# Substitutions in a minibinder directed at a VapC family toxin

The target was a type II toxin-antitoxin system VapC family toxin from *Zavarzinella formosa*.

Target sequence: MKYVLDSSVAAKWYLPNPDTVKALKFRFDFHAGIHEVLAPDILMTECAGVLVKAERAGDIDPEESVLSLNDLLVVGITIFLSSTLIRRATEIALSTRLTVCGGLYVALAEREQCQLLSADQKALRIARKHFPFVVPFASFP

Starting binder sequence: MLSPEEYFKFYREFMKPRYKELNELIKEKGKLSKEELKKFYKQASKDFFKKLEEKEKEKEEEEK

Predicted structure:
């Protein structure tokens, strides 16, 4: 089954969090080929920012942000260029109160006809009103 | 049963040497194929679950 993940979900693989068991189970199912993971290329930048902040704060050990990013780059997420999504993402941002970056994830999931899994509560409250394929990661079995 | 924080820490410590091993292989070969990467991660997942079962069993015995 194909899924688009945003950074709020993908970062759970690399940071201590309350959903760690579910997030790592999803990752194991992805490695087994049960799940296929898609994302716009900004996923890498967003995760890098989150991981750098976490390392600076001491939430992960020294050098773990780089080790984690090296993993993320090769783990097998299918990356799509944001330039191919940007026109639709802009339309989504203008017709809703989502950011353009949030719109990129929604546009990809819309185009690929699959669910977007997110743990960003603000984005979920906005996006679910308009796009039934946007699903809280908390609701994922 | 491990708490989410204990589970994350156990996974991270299990994976750290494997991440370093993977990075060294990529450095030596320049690139691994998708098939090679998939095999690496599938094997790591299997090994992790074996170690996790051992860890959870030890914790249950300590709590008795």
């Amino acid at each position: 089954m194909k899924y688009v993940l945003d950074s709020s979900v993908a970062a759970k693989w690399y940071l201590p969090n309350p959903d760690t068991v579910k997030a790592l189970k999803f990752r194991f199912d992805f490695h087994a080929g049960i799940h296929e993971v898609l994302a716009p290329d900004i996923l890498m930048t967003e995760c890098a920012g989150v991981l750098v902040k976490a390392e600076r704060a001491g939430d992960i050990d020294p050098e773990e942000s780089v080790l984690s990013l090296n993993d993320l780059l090769v783990v097998g997420i299918t990356i799509f260029l944001s330039s191919t999504l940007i026109r639709r993402a802009t339309e989504i941002a203008l017709s809703t109160r989502l950011t353009v970056c949030g719109g990129l994830y929604v546009a990809l999931a819309e185009r690929e006809q699959c669910q977007l899994l997110s743990a960003d509560q603000k984005a979920l409250r906005i996006a679910r009103k308009h796009f039934p394929f946007v699903v809280p990661f908390a609701s994922f079995p | 049963m491990l708490s989410p924080e204990e589970y994350f820490k156990f996974y991270r410590e299990f994976m750290k040497p494997r991440y370093k091993e993977l990075n060294e292989l990529i450095k030596e070969k320049g690139k691994l194929s998708k098939e090679e990467l998939k095999k690496f991660y599938k094997q790591a997942s299997k090994d992790f679950f074996k170690k996790l079962e051992e860890k959870e069993k030890e914790k249950e015995e300590e709590e008795k």

All structures and binding outcomes described here were predicted computationally, and none was measured.

## Trial 1. Y41→S/F49→I

Predicted affinity decreased sharply when Y41→S/F49→I was introduced into the starting design, the first parent. In the binder's second helix, Y41 had lain against target H31, V74 and V75 and hydrogen-bonded to D71, while binder F49 met target F28. The variant could not be placed reliably and was discarded. Loss of aromatic surface was a plausible cause, although neither substitution could be singled out.

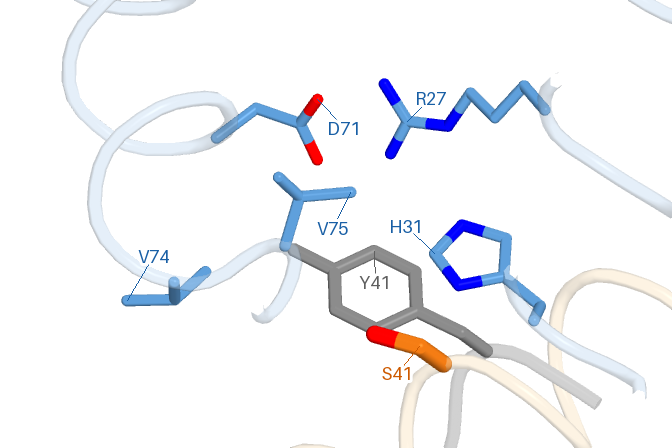
Y41→S near target H31, D71, V74 and V75, with the old side chain gray, the new one orange and target residues blue. The close-ups each come from a single predicted structure, whose polar contacts are dashed; the text follows the consensus of the predictions, so the two can differ.

## Trial 2. Y11→Q/N23→T

Y11→Q/N23→T greatly reduced predicted binding, and the parent was retained. In the first helix, Y11 had contacted target L24 and F28 and hydrogen-bonded to R27, whereas binder N23 only grazed target L67 and N70. The missing tyrosine ring was thus the likelier cause, but no dependable complex emerged to check this.

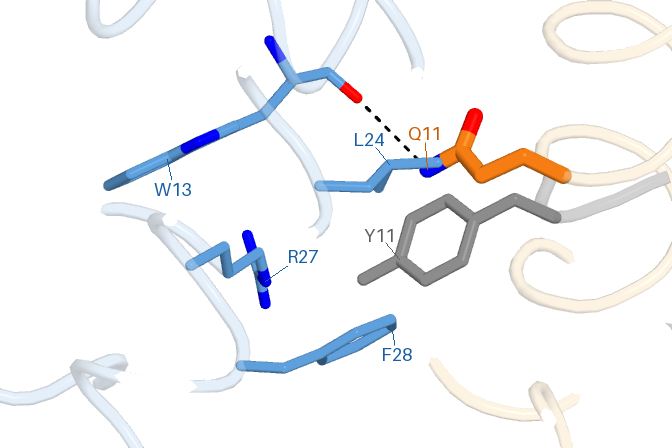
Y11→Q beside target L24, R27 and F28.

## Trial 3. F8→M/F49→Y

With F8→M/F49→Y, predicted binding was essentially unchanged, and the pair was not adopted. Methionine kept the phenylalanine's contacts with target Y14, L15, P16 and T20 and added W13, suggesting that a long, flexible hydrophobic chain could stand in for the ring. Binder Y49 still met target F28. Elsewhere, binder Y19 gained a hydrogen bond to target D71, while binder K16 lost its salt bridges.

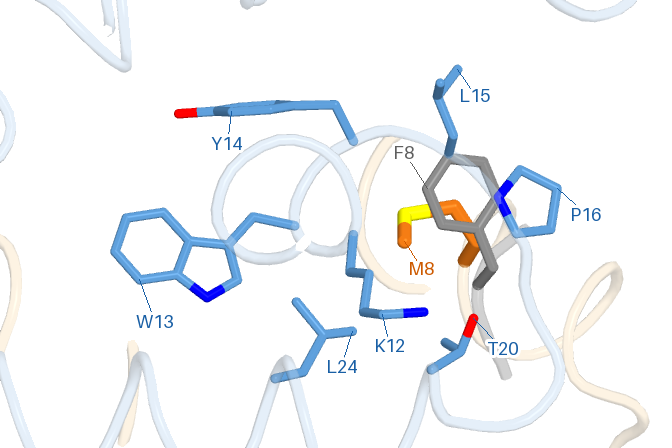
F8→M among target W13, Y14, L15, P16 and T20.

## Trial 4. E13→H/K42→M

The E13→H/K42→M variant was about level with the parent by the score and did not replace it. Histidine removed a negative charge near target D61 and E64, and methionine reached target A32. Any relief of repulsion may have been offset by the lost salt bridge between binder K16 and target D61.

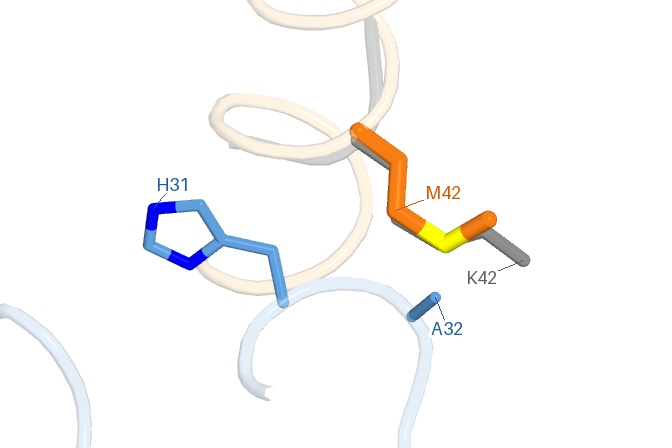
K42→M beside target H31 and A32.

## Trial 5. K16→R/F48→V

Predicted affinity increased with K16→R/F48→V, which became the parent. Arginine kept the salt bridge to target E64, gave up that to D61 and extended to L67. Valine lacked the phenylalanine's contact with target F28, but binder S45 and F49 now reached target H31 and K25, respectively. Either arginine's reach or a resettling of the second helix could have accounted for the gain.

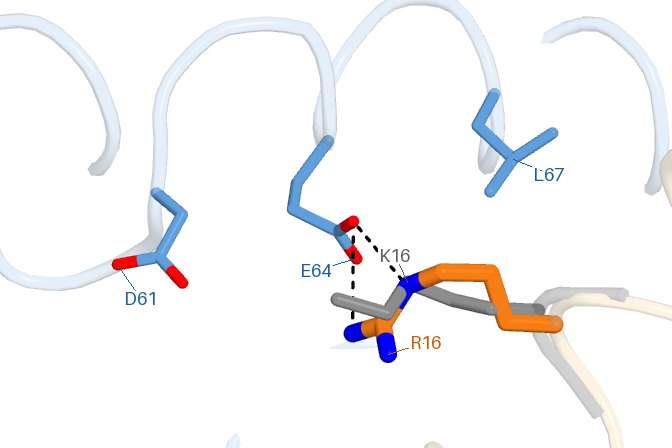
K16→R with target D61, E64 and L67.

## Trial 6. R16→K/Y19→R

R16→K/Y19→R was inferior by the score and was dropped. Lysine still paired with target E64, and the new arginine touched target D71 without forming a salt bridge, but both positions lost target L67. Binder R12 also lost its hydrogen bonds to target S68 and the E64 backbone. Added positive charge apparently did not compensate for these contacts.

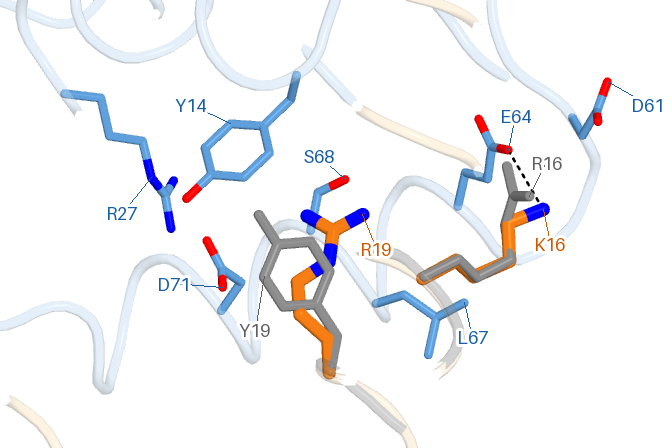
R16→K/Y19→R near target E64, L67, S68 and D71.

## Trial 7. N23→H/I26→S

Predicted binding was reduced by N23→H/I26→S, so the parent stood. Asparagine had only skimmed target L67 and N70, and isoleucine target V74; neither replacement made a persistent contact. Such marginal changes did not explain the decrease.

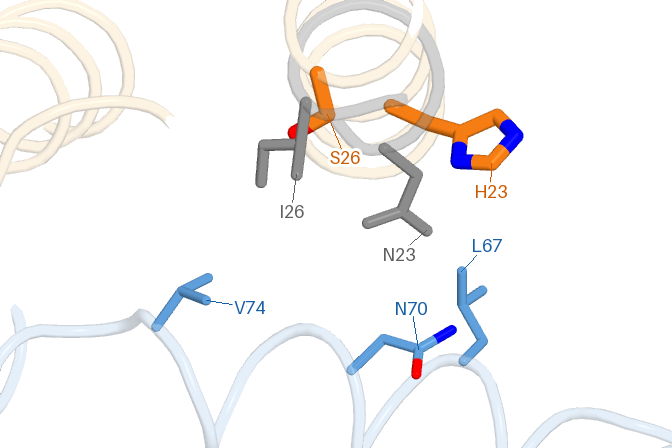
N23→H/I26→S near target L67, N70 and V74.

## Trial 8. R12→F/I26→V

R12→F/I26→V caused a large decrease in predicted affinity and was rejected. Arginine had formed a salt bridge with target E64 and hydrogen bonds to its backbone and to S68. Phenylalanine, uncharged and lacking donors, merely brushed S68. Binder V26 made no lasting contact, and binder R16 lost target L67. Removal of the polar network probably mattered most.

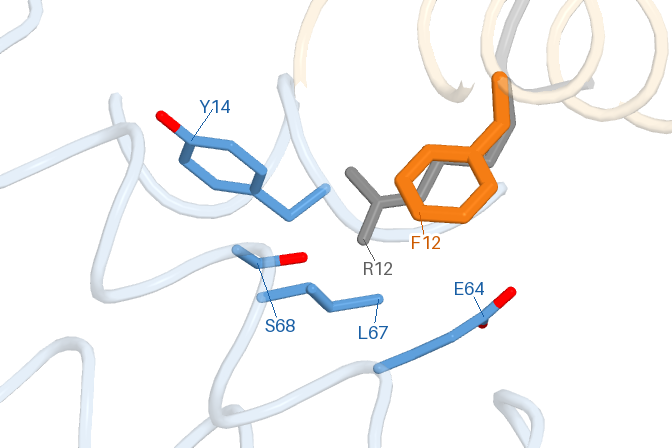
R12→F beside target Y14, E64, L67 and S68.

## Trial 9. F8→R/Y11→E

The F8→R/Y11→E variant was far inferior by the score and was set aside. In the parent, F8 had nestled against target Y14, L15, P16 and T20, and Y11 against target L24. No credible bound arrangement was found, consistent with the cost of burying charges against a largely nonpolar surface.

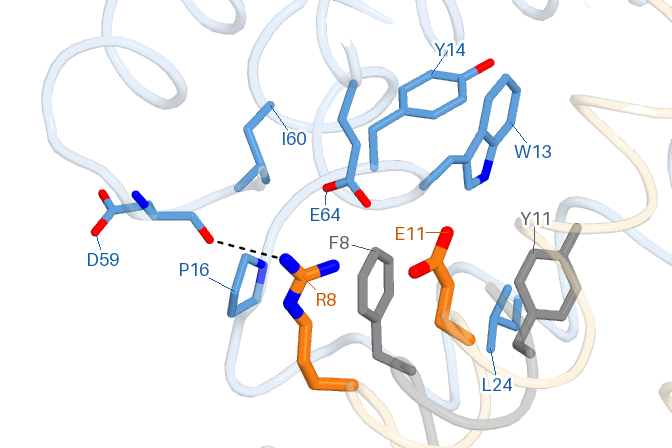
F8→R/Y11→E with target Y14, P16, L24 and E64.

## Trial 10. Y7→W/F8→V

After Y7→W/F8→V, predicted binding was greatly reduced, and neither substitution was kept. Binder Y7 had covered target V21 and L24, next to the site occupied by binder F8. Tryptophan may have been too bulky, or valine too short to span target Y14 to T20, but the variant's uncertain placement left this unresolved.

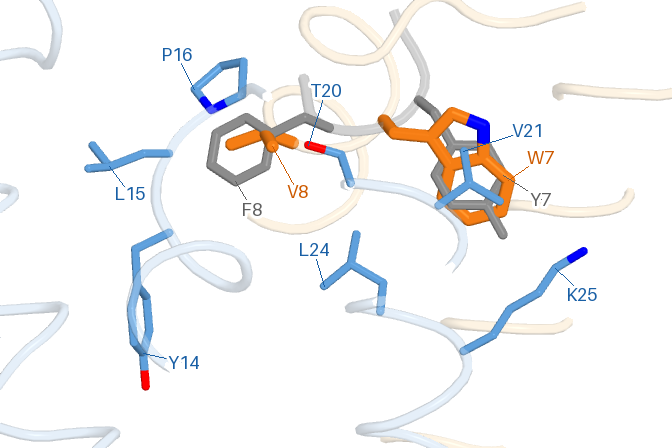
Y7→W/F8→V near target Y14, L15, P16, T20, V21 and L24.

## Trial 11. P4→I/Y7→M

P4→I/Y7→M decreased predicted affinity steeply, leaving the parent in place. Proline had only fringed target N17, P18 and T20, whereas tyrosine rested on target V21 and L24. Again the complex could not be modelled with confidence. Together with the previous trial, this suggested a preference for tyrosine at position 7, although both trials carried a second substitution.

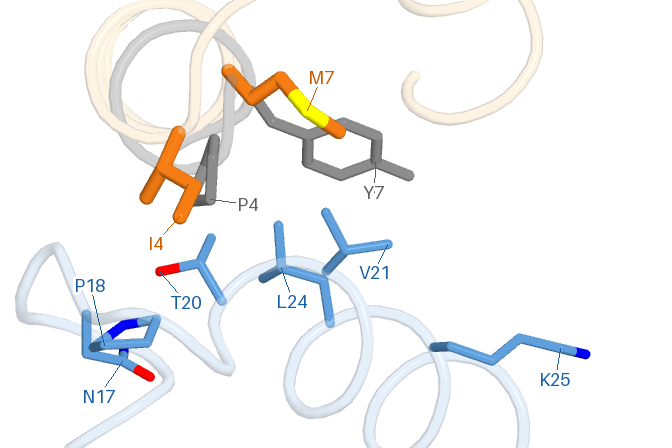
P4→I/Y7→M near target N17, P18, V21 and L24.

## Trial 12. Y19→L/F49→L

Predicted binding was improved by Y19→L/F49→L, and both substitutions entered the parent. Binder L19 preserved the contacts with target L67 and D71. Binder L49 kept target F28 but relinquished L24 and K25, while binder Y11, V48 and L52 all came into contact with F28. A smaller residue at position 49 may have let its neighbours close around that ring, though a contribution from position 19 could not be excluded.

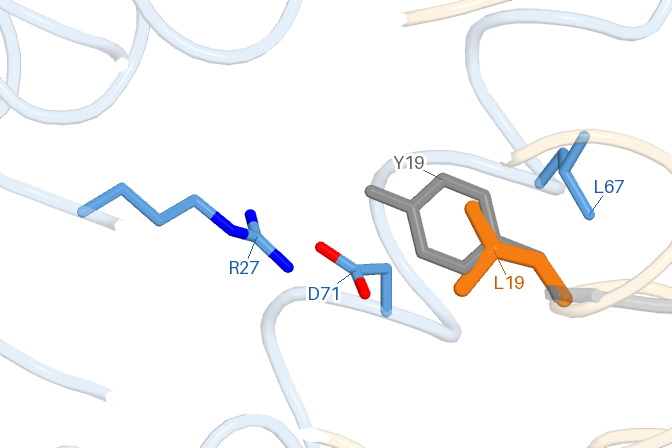
Y19→L with target R27, L67 and D71.

## Trial 13. F8→L/L19→I

F8→L/L19→I was inferior to the new parent by the score and was discarded. Binder L8 held target L15 and P16 but no longer reached Y14 or T20. The β-branched I19 lost target L67 and scarcely met D71, and binder R16 lost target E64 and L67. Hydrophobicity without suitable length and shape appeared insufficient.

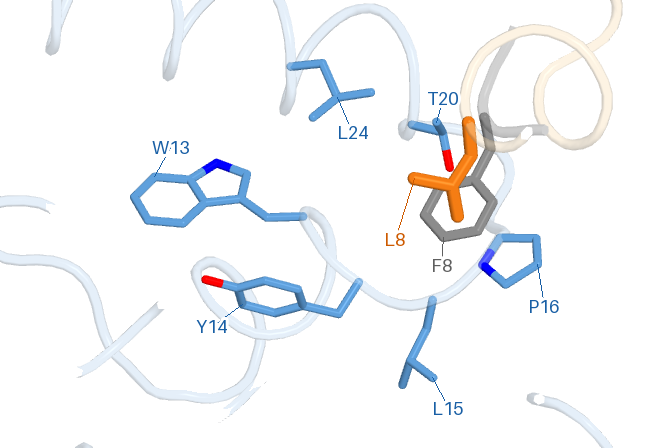
F8→L among target Y14, L15, P16 and T20.

## Trial 14. S45→T/K51→E

S45→T/K51→E left predicted affinity about the same and was not carried forward. Position 45 exchanged target H31 for F28, apparently an even trade. Position 51 had no stable target contact with either charge, which probably explained why reversal was tolerated.

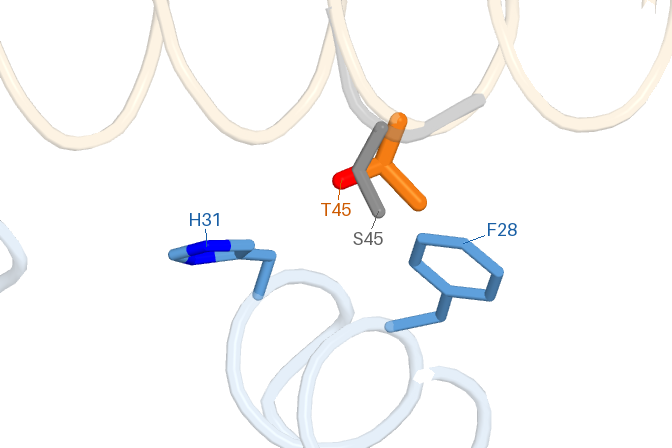
S45→T beside target F28 and H31.

## Trial 15. Y11→F/L52→K

Predicted affinity decreased with Y11→F/L52→K, and the parent was kept. Phenylalanine lay against target L24, R27 and F28 but, lacking the hydroxyl, lost the hydrogen bond to R27. Lysine gave up the leucine's contact with target F28. Either loss could have been responsible.

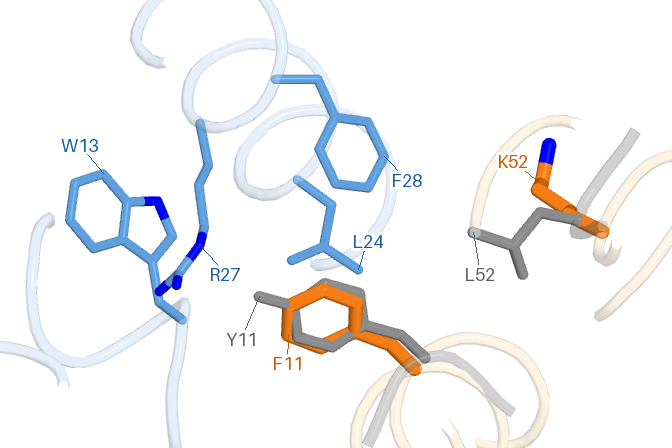
Y11→F/L52→K near target L24, R27 and F28.

## Trial 16. E5→A/Y41→L

The E5→A/Y41→L pair reduced predicted binding and was dropped. Leucine still touched target D71, V74 and V75, but lost H31 and the hydrogen bond to D71. Binder R16 and V48 also lost contacts, though K20 and N23 gained some. Since binder E5 had only grazed target P16, removal of the tyrosine was the more probable cause.

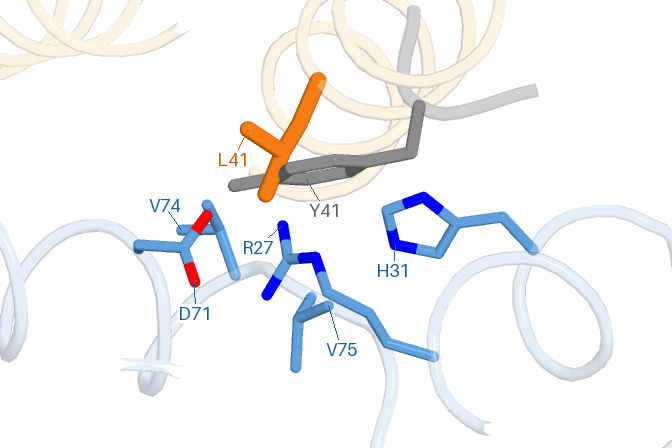
Y41→L with target H31, D71, V74 and V75.

## Trial 17. N23→D/S45→T

By the score, N23→D/S45→T was comparable to the parent, which was retained. Aspartate added a hydrogen bond to target N70, and position 45 again switched from target H31 to F28. The new bond brought no evident benefit, perhaps because it only replaced bonds to water.

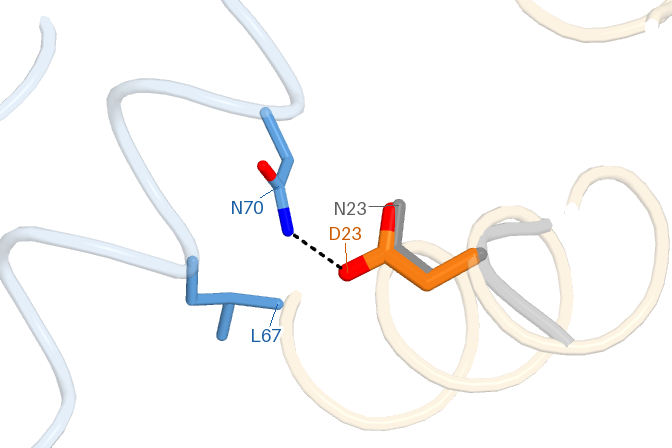
N23→D beside target L67 and N70.

## Trial 18. F8→L/K42→R

With F8→L/K42→R, predicted affinity decreased, and the variant was rejected. Arginine only skirted target H31 and A32, while leucine again failed to reach target Y14 and T20. As in trial 13, binder R12 lost its hydrogen bond to target S68, and binder R16 lost target L67. The recurrence implicated F8→L without strictly isolating it.

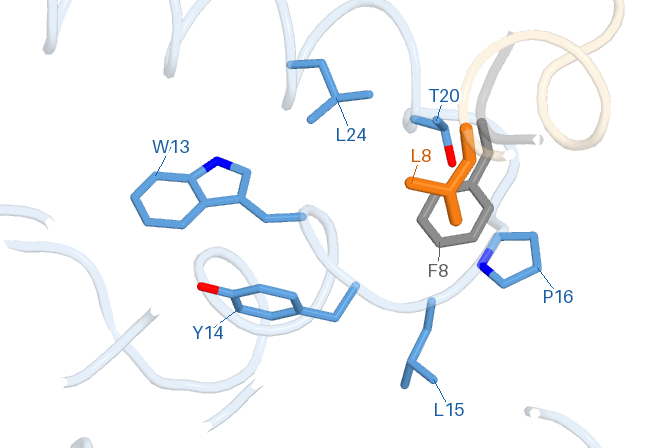
F8→L near target Y14, L15, P16 and T20.

## The final design and the target's preferences

The best design carried K16→R/Y19→L/F48→V/F49→L, from trials 5 and 12. It was far superior to the starting design by the score, and its interface was predicted with confidence.

Final binder sequence: MLSPEEYFKFYREFMRPRLKELNELIKEKGKLSKEELKKFYKQASKDVLKKLEEKEKEKEEEEK

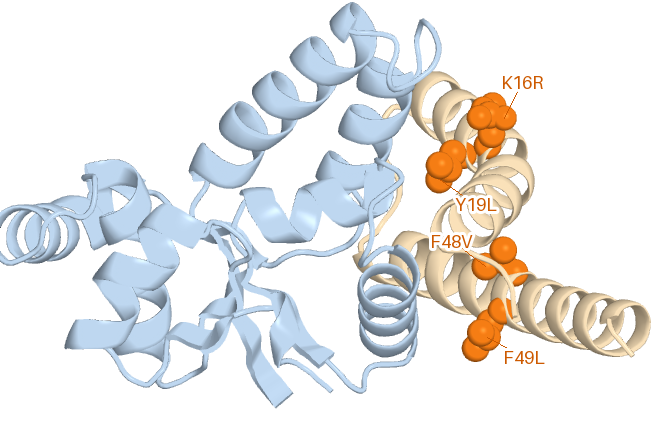
The final complex, with the target pale blue, the binder pale orange and side chains that differ from the start as orange spheres.

Because substitutions came in pairs, preferences at single positions remained inferences. On the binder's first helix, the predictions favored Y7 against target V21 and L24; phenylalanine, or possibly methionine, at position 8 across target Y14, L15, P16 and T20; and Y11 against target L24 and F28, with a hydrogen bond to R27. Further along, they favored arginines at positions 12 and 16 facing target E64, and leucine at 19 beside target L67 and D71.

On the second helix, the predictions favored Y41, which spanned target H31, V74 and V75 and hydrogen-bonded to D71, and the aliphatic V48, L49 and L52 around target F28. Binder L37 also met target V74 but was never varied. Positions 13, 45 and 51 tolerated the replacements tried. The changes to avoid, by these predictions, were charges at 8 and 11, shorter branched residues at 8, removal of the arginine at 12, and replacement of the tyrosines at 7, 11 and 41.